The target was a BIG2 domain-containing protein from Bacteroidales.

Target sequence: MKKLNYLTGIFFLSLLFVACDKKDEPTPKLTMTPSSVEVKISEEATVKVSGGTTPYTVASADTTIATATVTASDVKVAGVKEGQTTITVTDKNKVQGSFTVKVTGEE

Starting minibinder: SHEAKRIARDIMISIMLFVGKMQDPELIRLMERALRDKRRYKREGVVSEEMIRDLRRFTEAARKKDPRAAEEFERMIEALIRAAAQ

This is the structural model for those sequences.
Amino acid sequence: MKKLNYLTGIFFLSLLFVACDKKDEPTPKLTMTPSSVEVKISEEATVKVSGGTTPYTVASADTTIATATVTASDVKVAGVKEGQTTITVTDKNKVQGSFTVKVTGEE
Amino acid sequence: SHEAKRIARDIMISIMLFVGKMQDPELIRLMERALRDKRRYKREGVVSEEMIRDLRRFTEAARKKDPRAAEEFERMIEALIRAAAQ
């Protein structure tokens, strides 16, 4: 009873040690150029992604405000409705970056 | 006309939403053609035959993915043509 519980405790300590080693390291992230963009409704802007491994995928935090597509390293963001949202880009290795989009109403 | 411009804007928004959902390279390319046509229309004030042709090409590509969405695009294109003739 007592000795088997000690061996289990050693295993748990090993897992905690591994988790602690990663705390202070900077998290790699993709570079967005520019890091923010403004676009009018029914218009489009381009943001370049660097620092990652293709292919990239994209997601809009609110597709009712802006949508995005990606071809190679070019992210095209399209304005749908006045507002502000964030576009997140993810590479092959799950490394992420993001940029802000402000959508304004008139031509 | 103001109505034609509003319809063209609404078509473009619908295209952007559909392309954003589908993430399809052919639809992306055809949307870029439609955007160029819309910028020309805004500048010149004339709904060109090229604009209508490119919108119809987008619609046929969209039909391969979602036939009901393609029917809605067709209705909006017809509305644009009617508004442009006024």
């Amino acid at each position: 009873m007592k000795k088997l519980n000690y061996l289990t405790g050693i295993f748990f300590l090993s897992l905690l040690f591994v988790a602690c080693d990663k705390k202070d390291e900077p998290t790699p992230k993709l570079t967005m150029t520019p890091s923010s963009v403004e676009v009018k409704i029914s218009e489009e802007a381009t943001v370049k992604v660097s620092g990652g491994t293709t292919p990239y995928t994209v997601a809009s935090a609110d597709t009712t405000i802006a949508t995005a597509t990606v071809t190679a390293s070019d992210v095209k963001v399209a304005g749908v409705k006045e507002g502000q949202t964030t576009i997140t880009v993810t590479d092959k290795n799950k490394v992420q970056g993001s940029f802000t989009v402000k959508v304004t109403g008139e031509e | 006309s103001h109505e034609a411009k509003r319809i063209a804007r609404d078509i473009m928004i619908s295209i952007m939403l559909f392309v954003g959902k589908m993430q399809d390279p052919e639809l992306i390319r055809l949307m870029e053609r439609a955007l160029r046509d819309k910028r020309r229309y805004k500048r010149e004030g004339v709904v060109s035959e090229e604009m209508i042709r490119d919108l119809r090409r987008f619609t046929e590509a969209a039909r391969k993915k979602d036939p009901r969405a393609a029917e809605e695009f067709e209705r909006m294109i017809e509305a644009l043509i009617r508004a442009a003739a006024q």

All structures and outcomes here came from computation, not from measurement.

## Mutant 1: position 38

Changing lysine 38 to tyrosine was predicted to destabilize the complex severely. On the binder's second helix, Lys38 had hydrogen-bonded to target Ser42. The mutant could not be placed reliably, leaving the cause unclear.

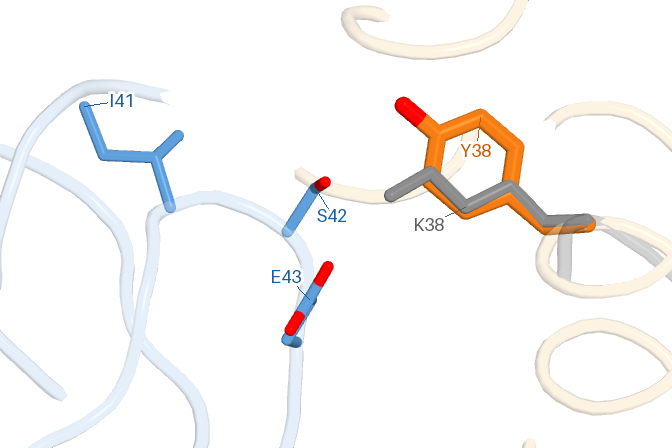
Lysine 38 to tyrosine overlaid on the earlier pose near target Ser42, with the old side chain gray, the new orange and target residues blue. Each close-up shows one of several predicted models, with close polar atoms joined by dashes; the discussion ignores those that don't recur across predictions.

## Mutant 2: positions 16, 17 and 38

With methionine 16 to phenylalanine, leucine 17 to arginine and lysine 38 to tyrosine together, predicted affinity rose, making this the incumbent. On the first helix, Phe16 kept methionine's packing against target Ser42, Glu43 and Ala78 and its backbone hydrogen bond to Thr67. Arg17, like leucine, rested on target Val80.

Tyr38 both packed against and hydrogen-bonded to target Ser42, which binder Met12 left. Binder Arg39 gained a salt bridge to target Glu43 and a hydrogen bond to Glu44's backbone. Tyrosine's effect apparently depended on its companions.

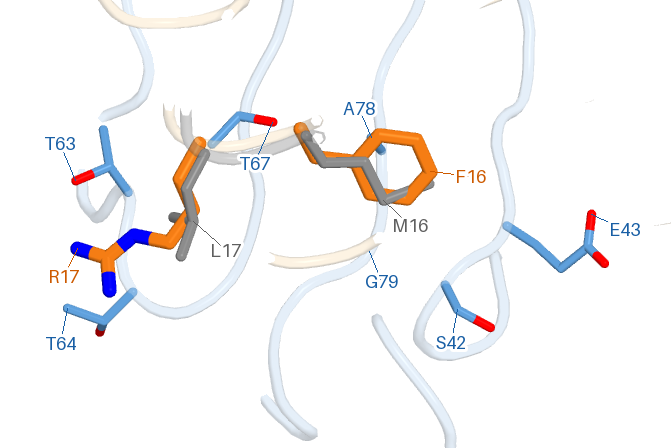
Methionine 16 to phenylalanine and leucine 17 to arginine, near target Ser42, Glu43 and Ala78.

## Mutant 3: positions 9, 20 and 23

Arginine 9 to lysine, glycine 20 to glutamate and glutamine 23 to histidine were together predicted to bind far worse. Arg9 and Gly20, on the first helix, had only grazed the target, while Gln23, in a binder loop, had hydrogen-bonded to target Ala68's backbone and packed against Thr69. No dependable pose emerged, but losing that bond or crowding position 20 could have been responsible.

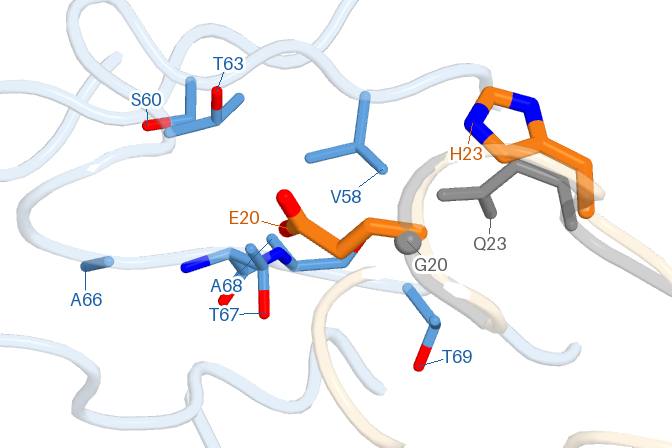
Glutamine 23 to histidine and glycine 20 to glutamate, overlaid on the earlier pose near target Thr67, Ala68 and Thr69.

## Mutant 4: positions 20, 23 and 28

Predicted affinity fell sharply when glycine 20, glutamine 23 and isoleucine 28 all became leucine. Ile28, on the second helix, had leaned on target Thr69. The new arrangement was uncertain, although leucine's side chain could neither supply glutamine's hydrogen bond nor fit into as little space as glycine.

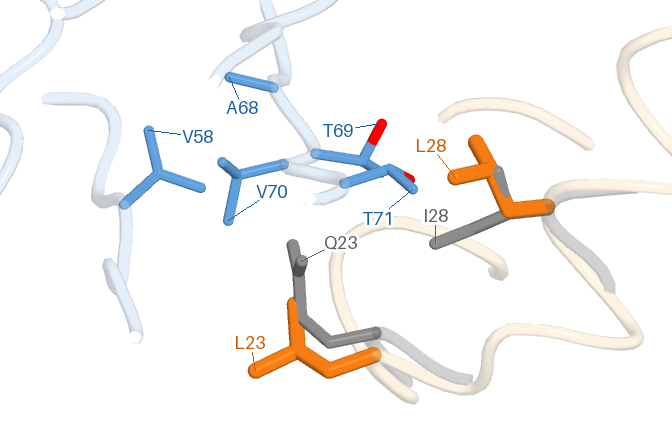
Glutamine 23 and isoleucine 28 to leucine, overlaid on the earlier pose near target Ala68 and Thr69.

## Mutant 5: positions 20 and 32

Pairing glycine 20 to arginine with glutamate 32 to aspartate was predicted to destabilize the complex greatly. Glu32, on the second helix, had sat near the like-charged target Glu44, and aspartate retained that charge. Arginine may have been too large beside target Thr67 and Ala68, but there was no trustworthy pose to check.

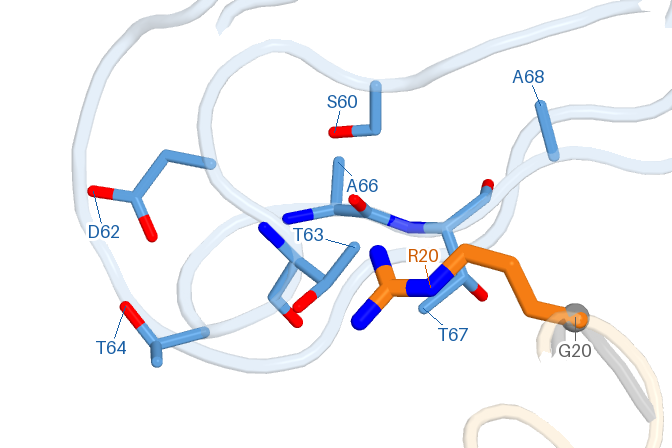
Glycine 20 to arginine, overlaid on the earlier pose near target Thr67 and Ala68.

## Mutant 6: positions 16 and 42

The mutant carrying phenylalanine 16 to leucine and lysine 42 to tyrosine was predicted to bind much more weakly. Its placement was unresolved. Leucine offered less reach than Phe16, and neutral tyrosine could not replace the salt bridge from second-helix Lys42 to target Glu43, so either might have mattered.

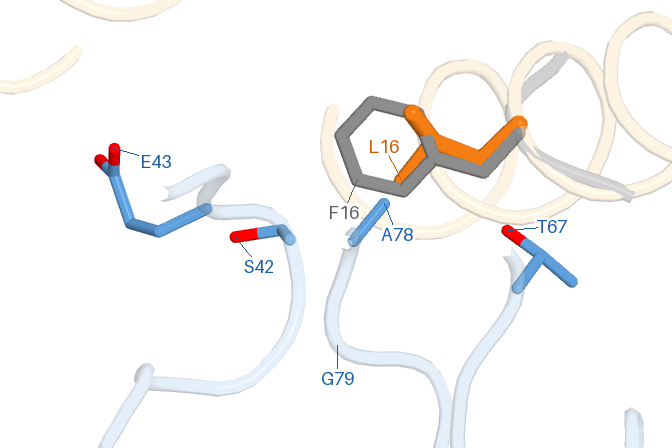
Phenylalanine 16 to leucine, overlaid on the earlier pose near target Ser42, Glu43 and Ala78.

## Mutant 7: positions 14 and 34

Serine 14 to alanine and alanine 34 to valine were jointly predicted to stabilize the complex, and both joined the incumbent. Neither position, on the first and second helices respectively, touched the target consistently before or after. Contacts did not explain the gain, though alanine's preference for helices may have helped the fold.

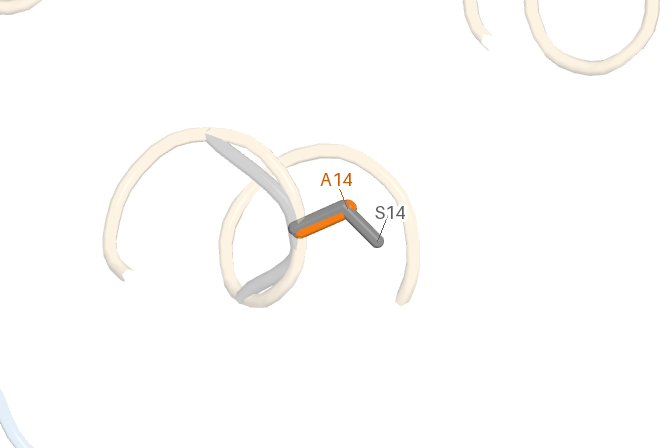
Serine 14 to alanine, with no target residue close enough to draw.

## Mutant 8: position 31

The single substitution of methionine 31 to lysine was predicted to bind more tightly and became the incumbent. From the second helix, methionine had merely brushed target Glu44. Lysine packed against it and formed a salt bridge, so complementary charge probably drove the gain. Binder Phe16 and Arg39 added packing against target Glu44 and Glu43 respectively, while binder Glu32 lost its salt bridge to target Lys76.

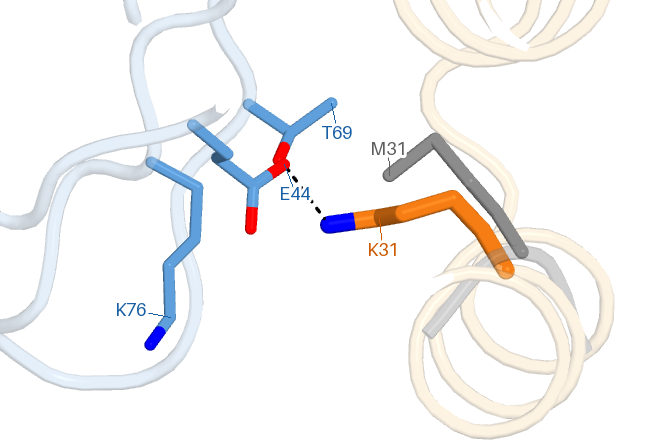
Methionine 31 to lysine, near target Glu44, Thr69 and Lys76.

## Mutant 9: position 31

Taking lysine 31 to phenylalanine made predicted affinity fall steeply. No credible pose was found, but a bulky, uncharged ring could not pair with target Glu44 as lysine had, and presumably suited this polar spot poorly.

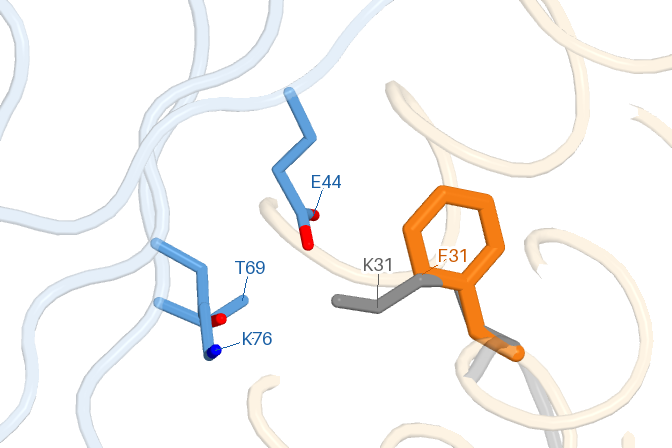
Lysine 31 to phenylalanine, overlaid on the earlier pose near target Glu44.

## Mutant 10: positions 13, 17 and 32

Isoleucine 13 to methionine, arginine 17 to histidine and glutamate 32 to proline gave a mutant predicted to bind far worse. First-helix Ile13 had packed against target Ile41 and Ser42, and Arg17 against Val80. What replaced those contacts remained uncertain. Proline, which tends to break helices, was a plausible but unproven cause.

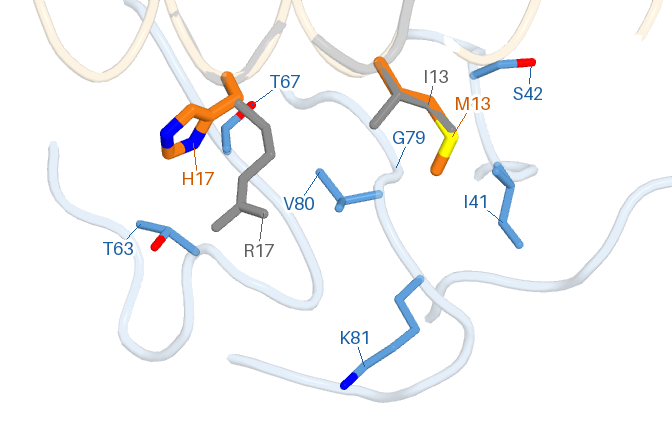
Arginine 17 to histidine and isoleucine 13 to methionine, overlaid on the earlier pose near target Ile41 and Val80.

## Mutant 11: positions 19, 20 and 28

Valine 19 to alanine, glycine 20 to alanine and isoleucine 28 to glutamate left predicted affinity about level, so the incumbent stayed. First-helix position 19 still only skimmed target Thr69, and Ala20 settled against Thr67. Glu28 kept the packing on target Thr69 and added a hydrogen bond to it, but brought negative charge near Glu44. Binder Phe16 also lost its backbone hydrogen bond, so gains and losses may have cancelled.

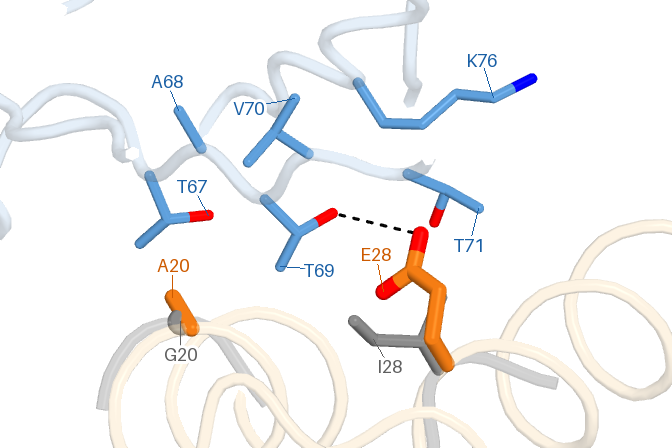
Isoleucine 28 to glutamate and glycine 20 to alanine, near target Thr67 and Thr69.

## Mutant 12: positions 16, 17 and 22

Phenylalanine 16 to methionine, arginine 17 to leucine and methionine 22 to glutamate were predicted to bind about as well as the incumbent, which remained. Met16 covered target Ser42, Glu43 and Ala78 but lost the Glu44 contact and the bond to Thr67. Leu17 reached target Thr67 as well as Val80, perhaps compensating. First-helix position 22 made no lasting contact either way.

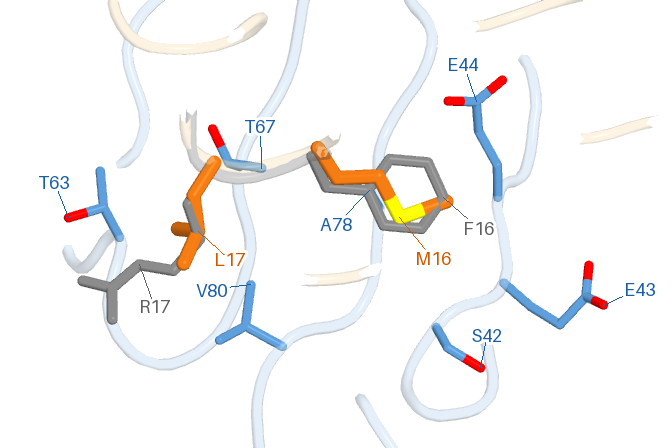
Phenylalanine 16 to methionine and arginine 17 to leucine, near target Ala78 and Val80.

## Mutant 13: position 38

Predicted affinity hardly moved with tyrosine 38 to serine, which was not kept. Serine gave up tyrosine's packing and hydrogen bond at target Ser42, but binder Met12 and Lys42 respectively supplied those interactions instead. The ring seemed dispensable in this background.

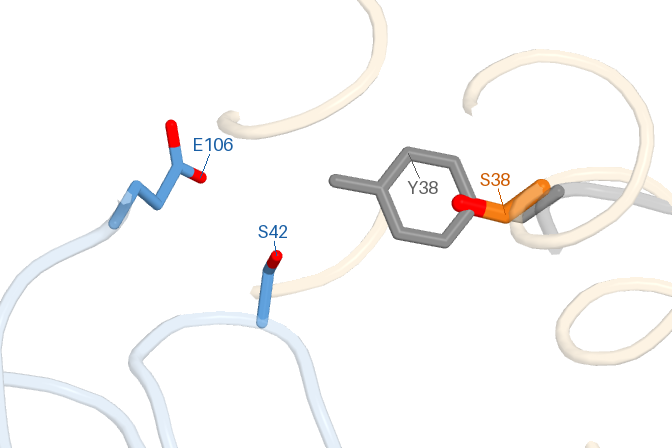
Tyrosine 38 to serine, near target Ser42 and Glu106.

## Mutant 14: positions 16, 17 and 20

Combining phenylalanine 16 to valine, arginine 17 to tyrosine and glycine 20 to tyrosine was predicted to destabilize the complex heavily. Val16 touched only target Ala78, and Tyr17 exchanged Val80 for Thr63. Tyr20 spread across target Ser60, Thr63, Thr67 and Ala68, hydrogen-bonding to Ser60's backbone. These additions apparently could not offset a loosened hold around target Ser42 and Glu44, where binder Ile13, Lys31 and Tyr38 also lost interactions.

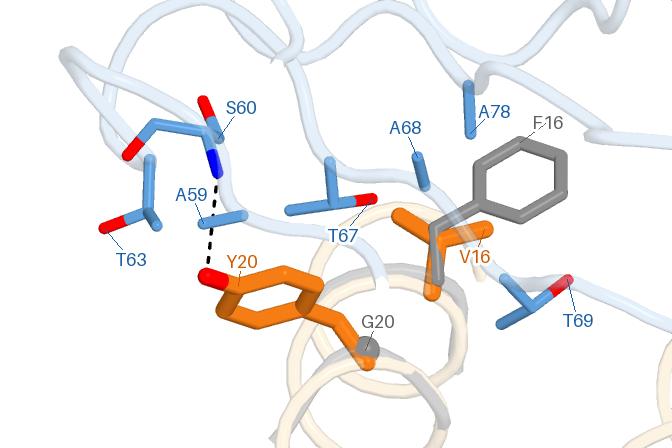
Phenylalanine 16 to valine and glycine 20 to tyrosine, near target Ser60, Thr67 and Ala78.

## Mutant 15: position 16

On its own, phenylalanine 16 to asparagine was predicted to bind more weakly. Asn16 kept the backbone bond to target Thr67 and the Ala78 contact, but no longer covered Ser42, Glu43 or Glu44. This suggested that a large nonpolar side chain mattered here.

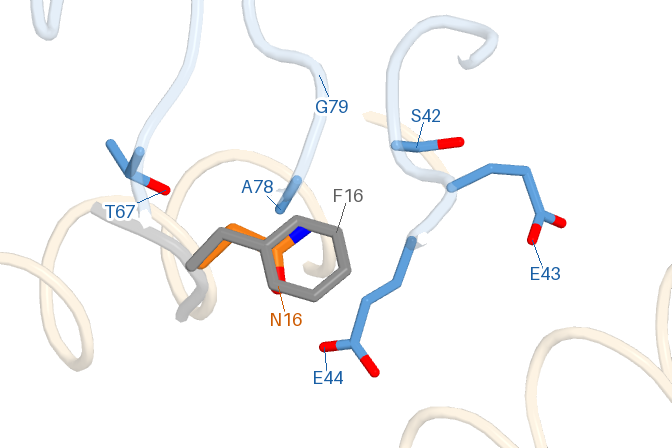
Phenylalanine 16 to asparagine, near target Ser42, Glu43, Glu44 and Ala78.

## Mutant 16: positions 19, 28 and 35

Predicted affinity fell a long way with valine 19 to tyrosine, isoleucine 28 to tyrosine and leucine 35 to asparagine. Tyr19 pressed against target Thr69, while Tyr28 moved from Thr69 to Thr71. On the second helix, Asn35 scarcely reached target Glu44, where leucine had packed. Binder Phe16 and Gln23 lost their hydrogen bonds to the target, suggesting that the rings disturbed the fit.

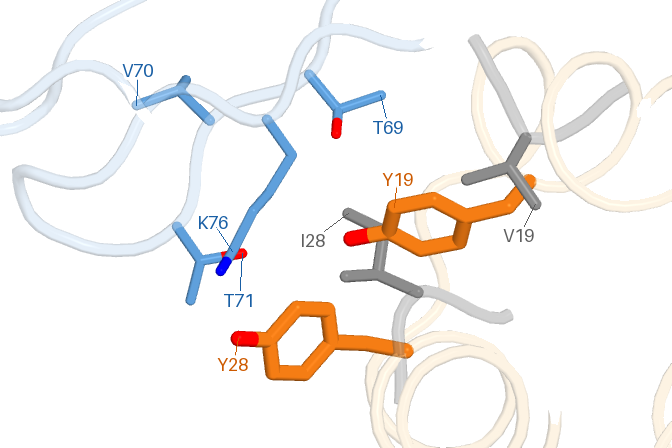
Isoleucine 28 and valine 19 to tyrosine, near target Thr69 and Thr71.

## What the target wants

The best design was mutant 8, predicted to bind far better than the start, with a confidently modelled interface. It carried the substitutions Ala14, Phe16, Arg17, Lys31, Val34 and Tyr38.

Final sequence: SHEAKRIARDIMIAIFRFVGKMQDPELIRLKERVLRDYRRYKREGVVSEEMIRDLRRFTEAARKKDPRAAEEFERMIEALIRAAAQ

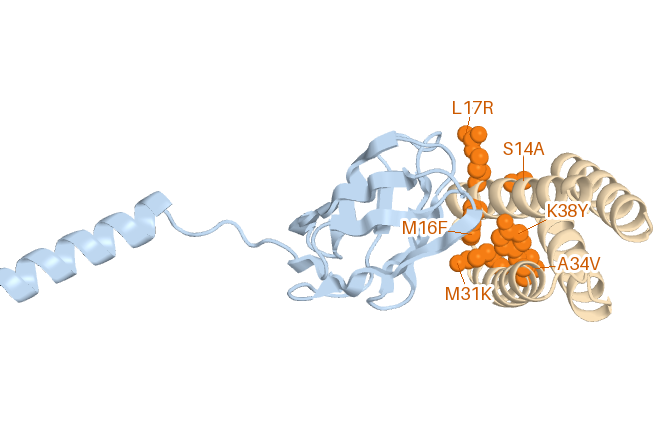
The final complex, with the target pale blue, the binder pale orange and side chains differing from the start as orange spheres.

The predictions favored a large nonpolar residue at binder position 16, phenylalanine or methionine, over target Ser42, Glu43 and Ala78. They also favored positive charge facing the acidic strand, with Lys31 at target Glu44 and Arg39 and Lys42 at Glu43, although only position 31 was tested alone. Binder Ile13, Ile28 and Leu35 supplied nonpolar packing, and Gln23 hydrogen-bonded to the target backbone. Position 17 accepted arginine or leucine, and position 38 depended on context.

The predictions argued against a small polar residue at 16 and an aromatic ring at 31. Anything larger than alanine at 20, proline at 32 and replacements for Gln23 also fared badly, but only ever alongside other substitutions.